Designing a minibinder for the Rsc1 BAH domain

The target is the BAH domain of chromatin structure-remodeling complex subunit Rsc1 from Schizosaccharomyces pombe.

Target sequence: TLLNVGDWVLIRNPADSSKPIVSQIYRIWKSDDDINYVTVCWYLRPEQTVHRADAVFYENEVFKTSLYRDHPVSEIVGRCFVMYITRYIRGRPKGIRSTPVFVCESRYNDDTKQFSKIK

Starting minibinder: SALAALRANPALWAQLEDIIGAYGLDPNDEDKVEIKVVSDSPAGKRIRIKFKDKKTGEEYVANLFLLQ

Modelled complex:
């Protein structure tokens, strides 16, 4: 299927194949060795963050980071969508019945281990 | 012990120090930092870090993942 900048994709997670890495494509490019790559921004799942012990998360909640990573296109295992909670609770967009949907309300700074609201 | 396993893995030890250092803690302070293996499989181990922020008293959770 055709990939575009701005698409959300799931990247193979060697640590847990049941929990692929949620990401958004920033660049599509080809290496000198003729291998297709994407540069993505990672989203983290709650268990990948440092958070308060009493924190409560939305189902399928993820946190946008500034972790930019290159992955061969072969590591993409699927597509997904990421949306705000207000959009999510209105129901899934038509035509994405089988496509995973994640909720993102906050950024997570992996250097400082702090959350901030997305404005 | 879970702590001994982390000491034997420099990359994970560095991650532990990064996490709790942001909160001014020492991993050897067993009164304030709890470290346990919470799952162990052929693919790896999940290690839970539970600790209290010295400034606020709030309790925090983090996880480290050791691939095998």
């Amino acid at each position: 299927t055709l990939l575009n900048v701005g698409d959300w994709v799931l990247i193979r997670n060697p640590a847990d194949s049941s929990k692929p890495i949620v990401s958004q494509i920033y660049r599509i490019w080809k290496s000198d060795d003729d291998i297709n790559y994407v540069t993505v921004c990672w989203y983290l799942r709650p268990e990948q963050t440092v958070h308060r012990a009493d924190a409560v998360f939305y189902e399928n909640e993820v946190f946008k980071t500034s972790l930019y990573r290159d992955h061969p296109v072969s590591e993409i295992v699927g597509r997904c969508f990421v949306m705000y909670i207000t959009r999510y609770i209105r129901g899934r967009p038509k035509g994405i019945r089988s496509t995973p949907v994640f909720v993102c309300e906050s950024r997570y700074n992996d250097d400082t281990k702090q959350f901030s609201k997305i404005k | 012990s879970a702590l001994a396993a982390l000491r034997a893995n420099p990359a994970l030890w560095a991650q532990l120090e990064d996490i709790i250092g942001a909160y001014g803690l020492d991993p050897n302070d067993e009164d304030k930092v709890e470290i346990k293996v919470v799952s162990d499989s052929p693919a790896g181990k999940r290690i839970r870090i539970k600790f209290k922020d010295k400034k606020t008293g709030e309790e925090y959770v983090a996880n480290l993942f050791l691939l095998q």

All structures and effects described here come from computation, with no experimental measurement.

1. I19F/Y60T/A62S is computed to be strongly unfavorable compared with the starting design. Originally, binder Ile19 in helix 2 and Tyr60 and Ala62 in strand 3 all gather around target Val50, and Tyr60 also lies against target His51 and Arg52. Afterward, the binder cannot be placed reliably. Reshaping the nonpolar surroundings of Val50 is a plausible cause, though no single substitution can be blamed.

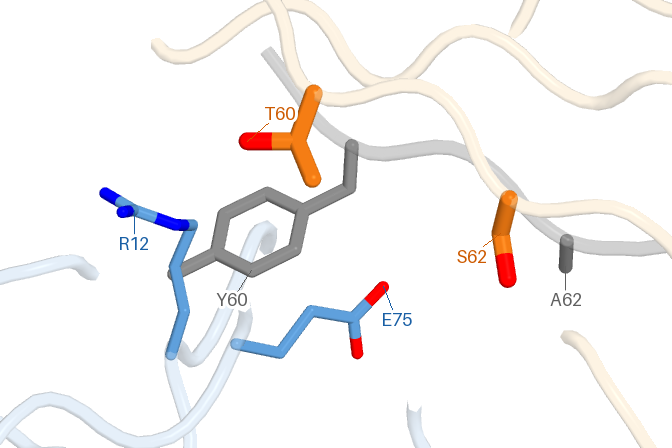
Y60T and A62S with the old binder overlaid on the new pose, showing old side chains in gray, new ones in orange, and target Arg12 and Glu75 in blue. Only one of the repeated predictions is pictured each time, with dashes for its possible hydrogen bonds; the text goes by what most predictions agree on, which may be fewer bonds.

2. For Y23H/Y60D/V61R, the computed effect is also strongly unfavorable. Binder Tyr23 in helix 2 normally touches target Val50, while Val61 in strand 3 pairs its backbone with target His51 and rests on Ala53. The variant has no dependable pose, perhaps because polar and charged groups are costly to bury where aromatic and aliphatic ones sat.

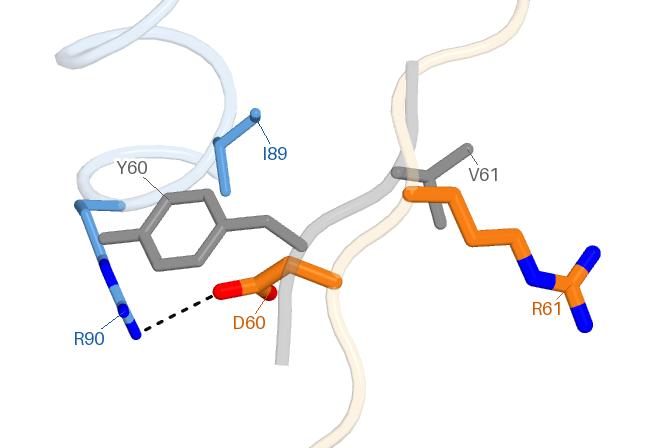
Y60D and V61R near target Ile89 and Arg90, with the old binder overlaid on the new pose.

3. D18E/Y60W comes out as highly unfavorable in the calculation. It lengthens binder Asp18, which forms a salt bridge from helix 2 to target Lys113, and enlarges the ring at position 60. Both substitutions preserve chemical character, yet the binder's placement becomes uncertain.

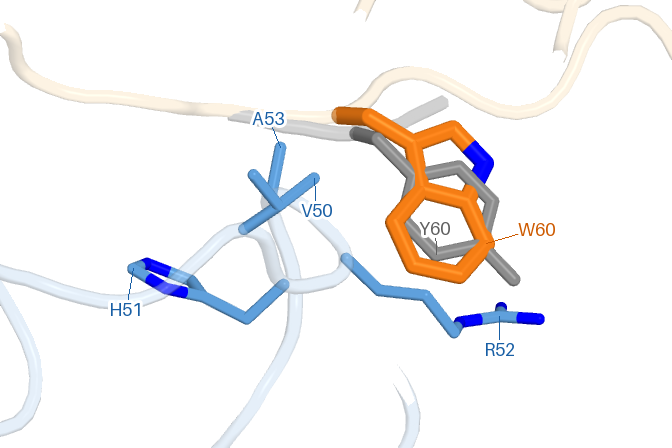
Y60W beside target Val50, His51, Arg52 and Ala53.

4. A43K/Y60W is computed to be strongly unfavorable, again without a trustworthy pose. Binder Ala43 sits in a loop with no consistent target contact, so suspicion falls on the tryptophan. Its larger ring may fit poorly against target Val50 to Arg52, at least in the starting sequence.

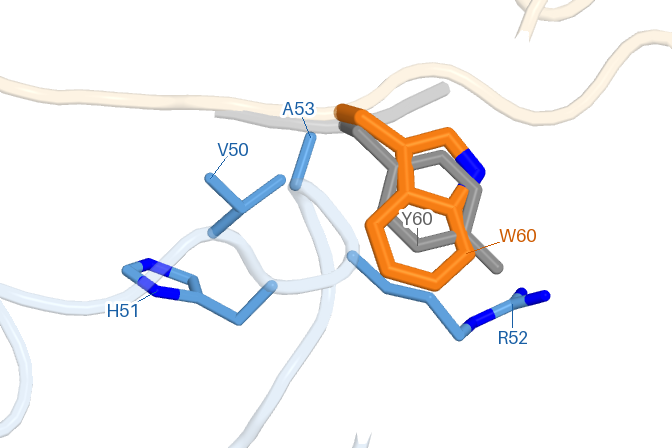
Y60W and the target stretch from Val50 to Ala53.

5. With D18E/E59A/Y60W, the computed result is once more highly unfavorable. Binder Glu59 in strand 3 originally meets target Ala53 through packing and a backbone hydrogen bond. Trimming it to alanine does not restore the defined pose lost in design 3, and the starting sequence remains the best design so far.

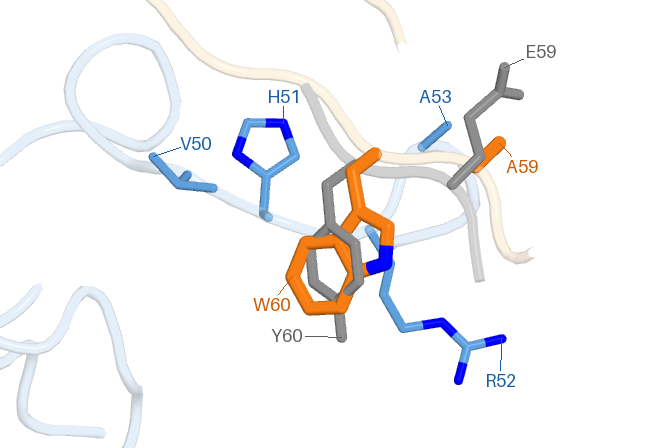
Y60W and E59A with target Val50, His51, Arg52 and Ala53.

6. G44H/K50Q/E59A is computed to be favorable and becomes the best design so far. Binder Ala59 gives up packing against target Ala53 but keeps the backbone hydrogen bond, which needs no long side chain. Gln50 in strand 2 now grazes Ala53, and loop residue 44 has no lasting contact before or after. Elsewhere, binder Tyr23 gains target Lys113, while binder Tyr60 and Leu67 lose target Val50 and Ala15, respectively. These mixed changes do not reveal which substitution helps.

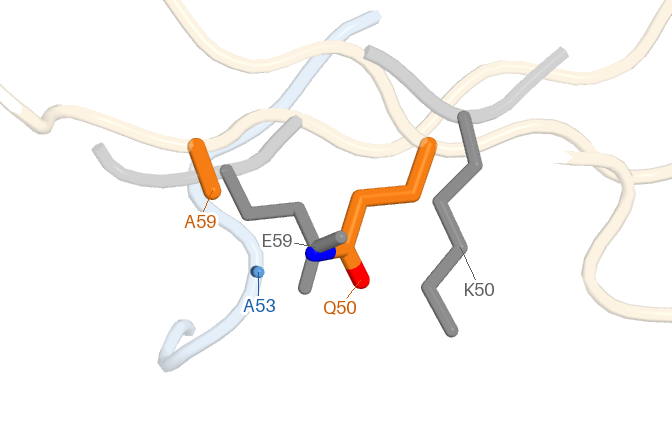
E59A and K50Q beside target Ala53.

7. Adding Q50V/Y60E/V61L is computed to be strongly unfavorable, and the three are dropped. The light touch of binder Gln50 on target Ala53, and the hold of Tyr60 and Val61 on target His51 to Ala53, give way to an uncertain pose. Glutamate might seem a good partner for target Arg52, but a flat ring probably offers the histidine and arginine a surface that an acid cannot.

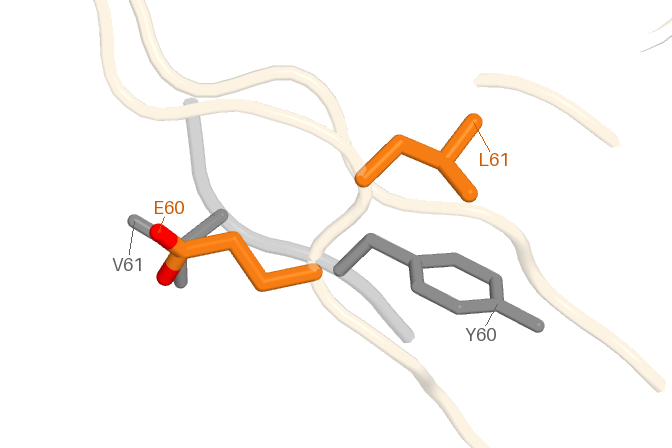
V61L and Y60E with the old binder overlaid on the new pose and no target residue close enough to draw.

8. E30P/V38L/E58D has a favorable computed effect and is carried forward. In strand 3, binder Asp58 keeps the salt bridge that glutamate made to target Arg52, using a shorter, less flexible side chain. Loop position 30 and strand 1 position 38 make no steady target contact in either form. The contacts are essentially unchanged, so they leave the gain unexplained.

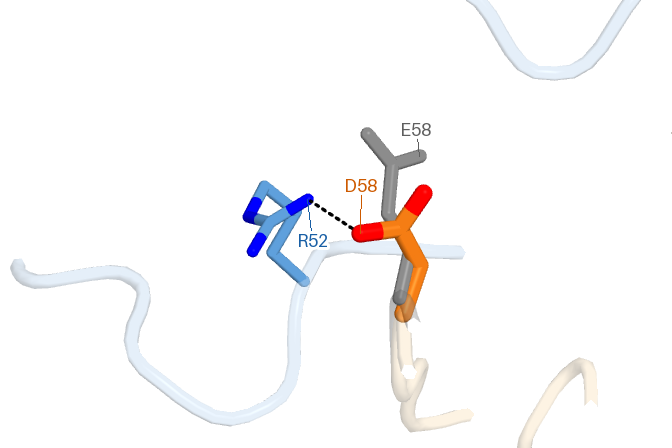
E58D beside target Arg52.

9. A11V/I20V/S41D is computed to be neutral and is not kept. Binder positions 11 and 20 in helix 2 and 41 in strand 1 stay out of the interface. Binder His44 picks up a contact with target Asp16, with no net benefit.

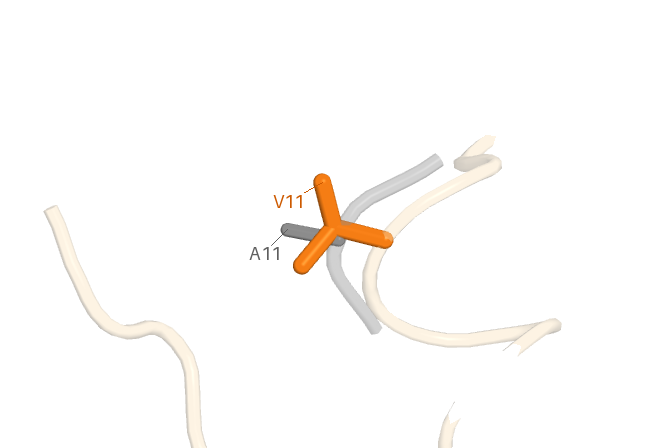
A11V, with no target residue near enough to show.

10. The calculation finds A22V/Y23F/P27A slightly favorable, making this the best design so far. In helix 2, binder Ala22 touched target Lys113, and the larger valine reaches Thr112 too. Phe23 loses tyrosine's hydrogen bond to the Lys113 backbone but still lies against target Val50 and Lys113, suggesting that the ring matters more than the hydroxyl. Loop position 27 stays off the target. The added packing may account for the small gain, though it is not tested alone.

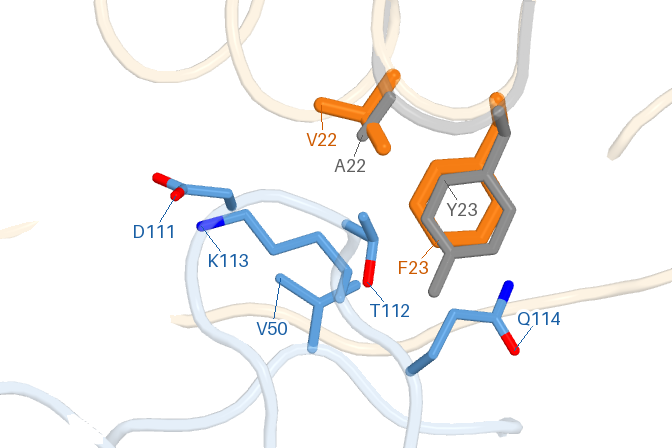
Y23F and A22V with target Val50 and Asp111 to Gln114.

11. A59S/V61L makes no appreciable computed difference and is set aside. Both strand 3 residues keep their backbone hydrogen bonds, to target Ala53 and His51 respectively, and leucine covers the same two residues as valine did. Since V61L is tolerated here, it is an unlikely culprit in design 7.

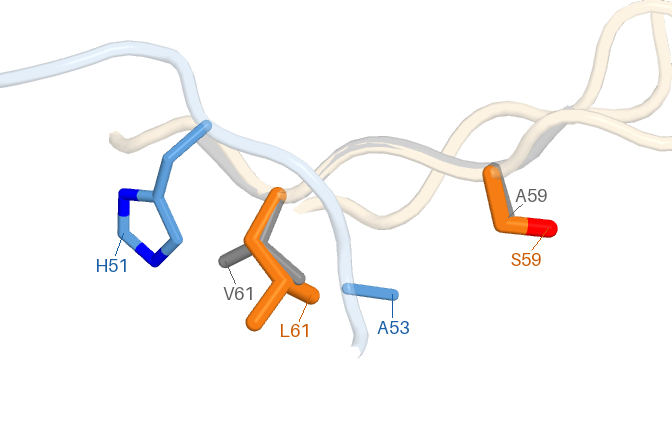
V61L and A59S beside target His51 and Ala53.

12. L12A/Y60W/F65P is computed to be neutral, leaving the best design so far in place. Binder Trp60 rests on target His51 and Arg52 just as tyrosine does, in contrast to designs 3 to 5, so tolerance of the larger ring appears to depend on the surrounding sequence. Pro65 loses the faint loop contact of Phe65 with target Glu47, and helix position 12 remains outside the interface. Binder Arg46 also approaches target Lys19, a potentially repulsive pairing.

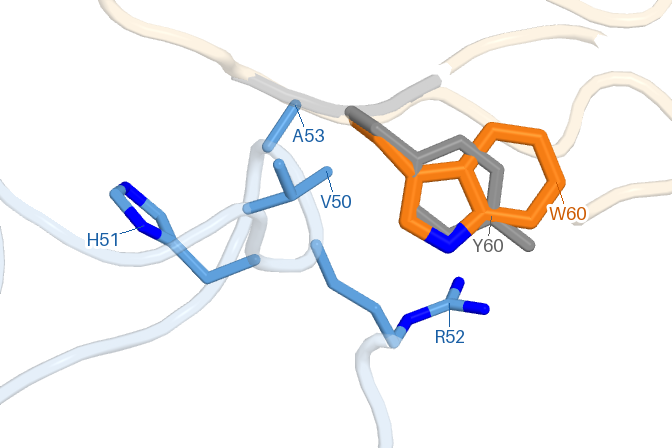
Y60W alongside target Val50, His51, Arg52 and Ala53.

13. For W13R/V22T/F65A, the computed outcome is neutral as well, and nothing is retained. Binder Thr22, branched like valine, touches the same target Thr112 and Lys113, which hints that shape counts here. Ala65 no longer brushes target Glu47, and helix position 13 has no steady partner on the target either way.

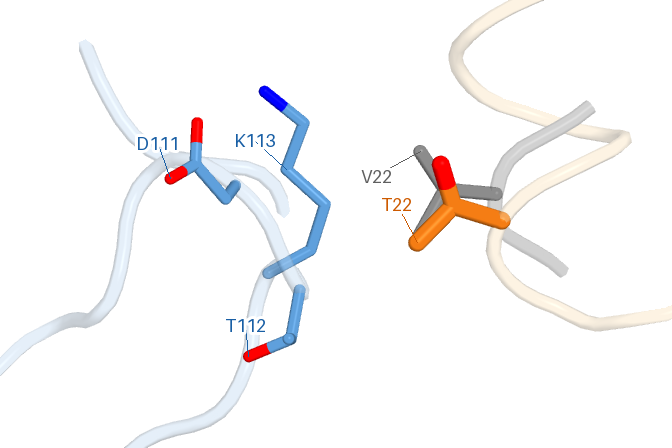
V22T with target Asp111, Thr112 and Lys113.

14. K36R/F65P is computed to be favorable, and both substitutions are adopted. Neither new residue holds a contact with the target: position 36 in strand 1 had none, and position 65 sheds its slight one with Glu47. Nearby, however, binder Leu67 settles onto the hydrophobic target pair Ile21 and Trp42, while binder Ala62 loses target Val50. Proline may steer the terminal loop toward that patch, but F65P also appears in neutral design 12, so it cannot take sole credit.

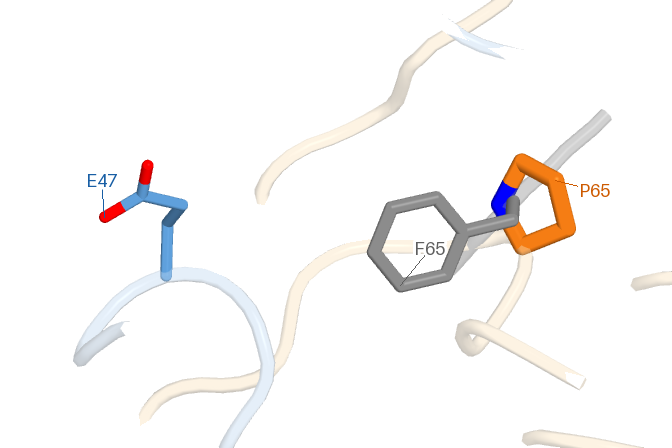
F65P near target Glu47.

15. A59Y/V61N leaves the computed result about level and is not carried forward. Both backbone hydrogen bonds from these strand 3 positions survive, and binder Asn61 adds another hydrogen bond to target His51, while binder Asn63 loses its packing on target Glu47. A new polar bond often does little more than repay the cost of shedding water.

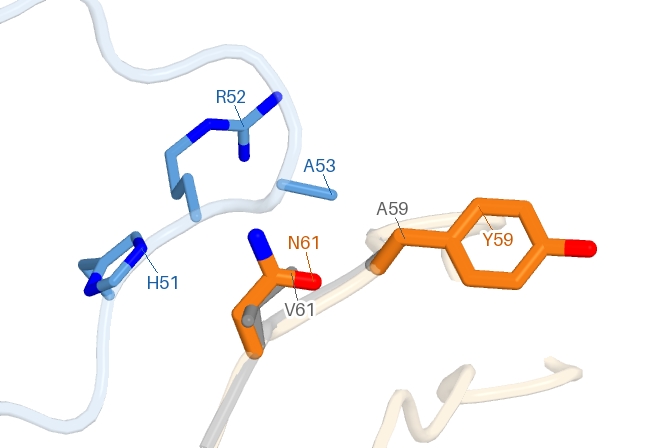
V61N and A59Y with target His51, Arg52 and Ala53.

16. I19Y/V22K/Q68I is computed to be slightly unfavorable and is discarded. Binder Tyr19 adds target Lys113 to its Val50 contact, and Lys22 trades target Thr112 for Asp111 while staying beside the like-charged Lys113. At the binder's tip, Gln68 only skimmed target Trp42 and Arg69, whereas Ile68 sits against Trp42, Leu44 and Gln48. Binder Leu67 gains a backbone hydrogen bond to target Asn13 but leaves Ile21 and Trp42, and binder Asn63 loses its Glu47 packing. These losses may outweigh the new contacts.

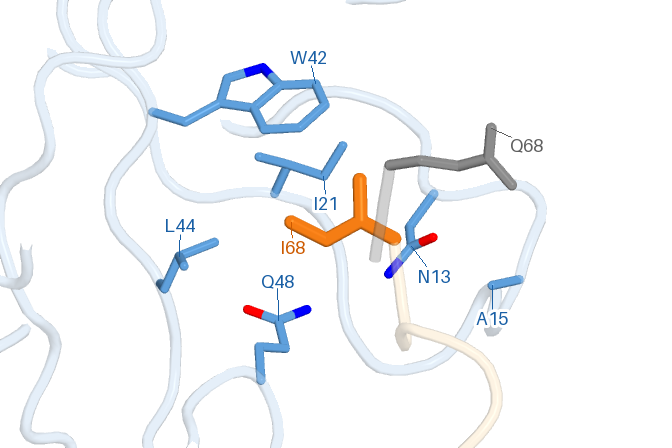
Q68I among target Asn13, Ala15, Ile21, Trp42, Leu44 and Gln48, with the old binder overlaid on the new pose.

17. F51L/V61S/Q68Y gives an unfavorable computed result and is not kept. Binder Phe51 in strand 2 reaches target Val50, but leucine does not, and Ser61 keeps its backbone bond while losing target Ala53. Tyr68 lies against target Trp42, Leu44, Leu67 and Asp110, hydrogen bonding to Asp110 and the Gln48 backbone. Meanwhile, binder Phe23, Asn63 and Leu67 lose packing on target Lys113, Glu47 and Ile21, respectively. A well-connected tip apparently cannot make up for a thinner center.

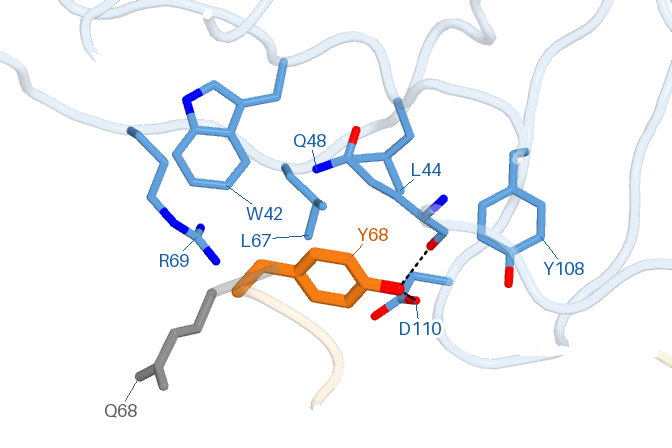
Q68Y with target Trp42, Leu44, Gln48, Leu67, Arg69, Tyr108 and Asp110.

18. D58Q/V61H/Q68M is computed to be neutral, so the best design so far stands. Binder Gln58 replaces the salt bridge to target Arg52 with packing, and His61 preserves valine's contacts. Met68 spreads across target Asn13, Ile21, Trp42 and Gln48, as binder Leu67 moves off Ile21 and Trp42 to target Leu44. One hydrophobic side chain seems simply to take over from another.

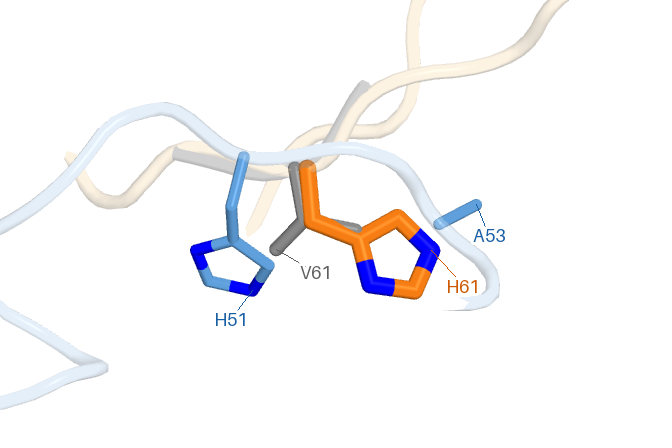
V61H beside target His51 and Ala53.

19. With P42K/Q50R/L67D, the computed effect is unfavorable, and the set is rejected. Binder loop position 42 stays clear of the target, and Arg50 grazes target Ala53 as glutamine did. Asp67 abandons target Ile21 and Trp42 for Ala15, plausibly because a carboxylate suits that nonpolar patch poorly. Binder Asp18 regains its salt bridge to target Lys113, but binder Val22, Phe51 and Val61 lose packing on target Thr112, Val50 and His51, respectively.

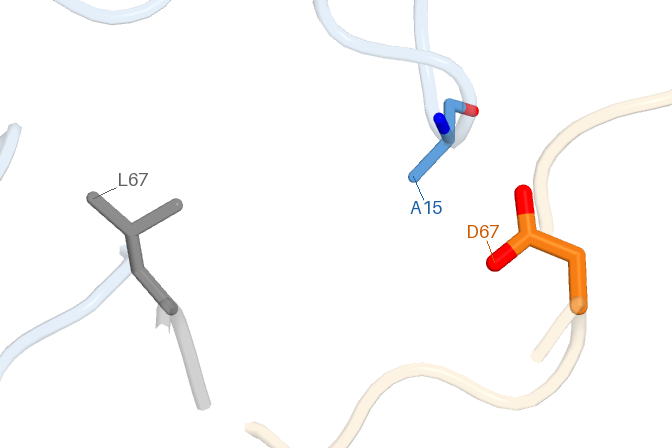
L67D near target Ala15, with the old binder overlaid on the new pose.

The overall best is design 14, which combines G44H/K50Q/E59A, E30P/V38L/E58D, A22V/Y23F/P27A and K36R/F65P. It is computed to be far more favorable than the start, and its interface is predicted with confidence.

Final sequence: SALAALRANPALWAQLEDIIGVFGLDANDPDKVEIRVLSDSPAHKRIRIQFKDKKTGDAYVANLPLLQ

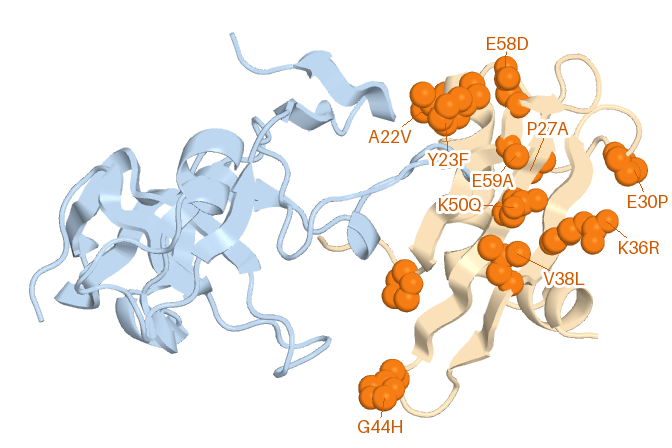
The final complex, with the target in pale blue, the binder in pale orange, and side chains that differ from the start as orange spheres.

The predictions favor a binder built around the target loop from Val50 to Ala53. Binder positions 59 and 61 pair with it through their backbones and accept varied side chains. Position 60 favors an aromatic ring against target His51 and Arg52, with tyrosine more dependable than tryptophan. On either side, binder Asp58 forms a salt bridge with target Arg52, though a design with glutamine there does as well, and binder Asn63 hydrogen bonds to the target Glu47 backbone.

Nonpolar packing completes the modelled interface: binder Ile19, Phe23 and Phe51 surround target Val50, a small branched residue at 22 meets target Thr112 and Lys113, and binder Leu67 covers target Ile21 and Trp42. Although the evidence comes from combined substitutions, the predictions argue against small polar or acidic residues at 60, an acid at 67, and extra contacts at the tip that come with weaker packing around target Val50.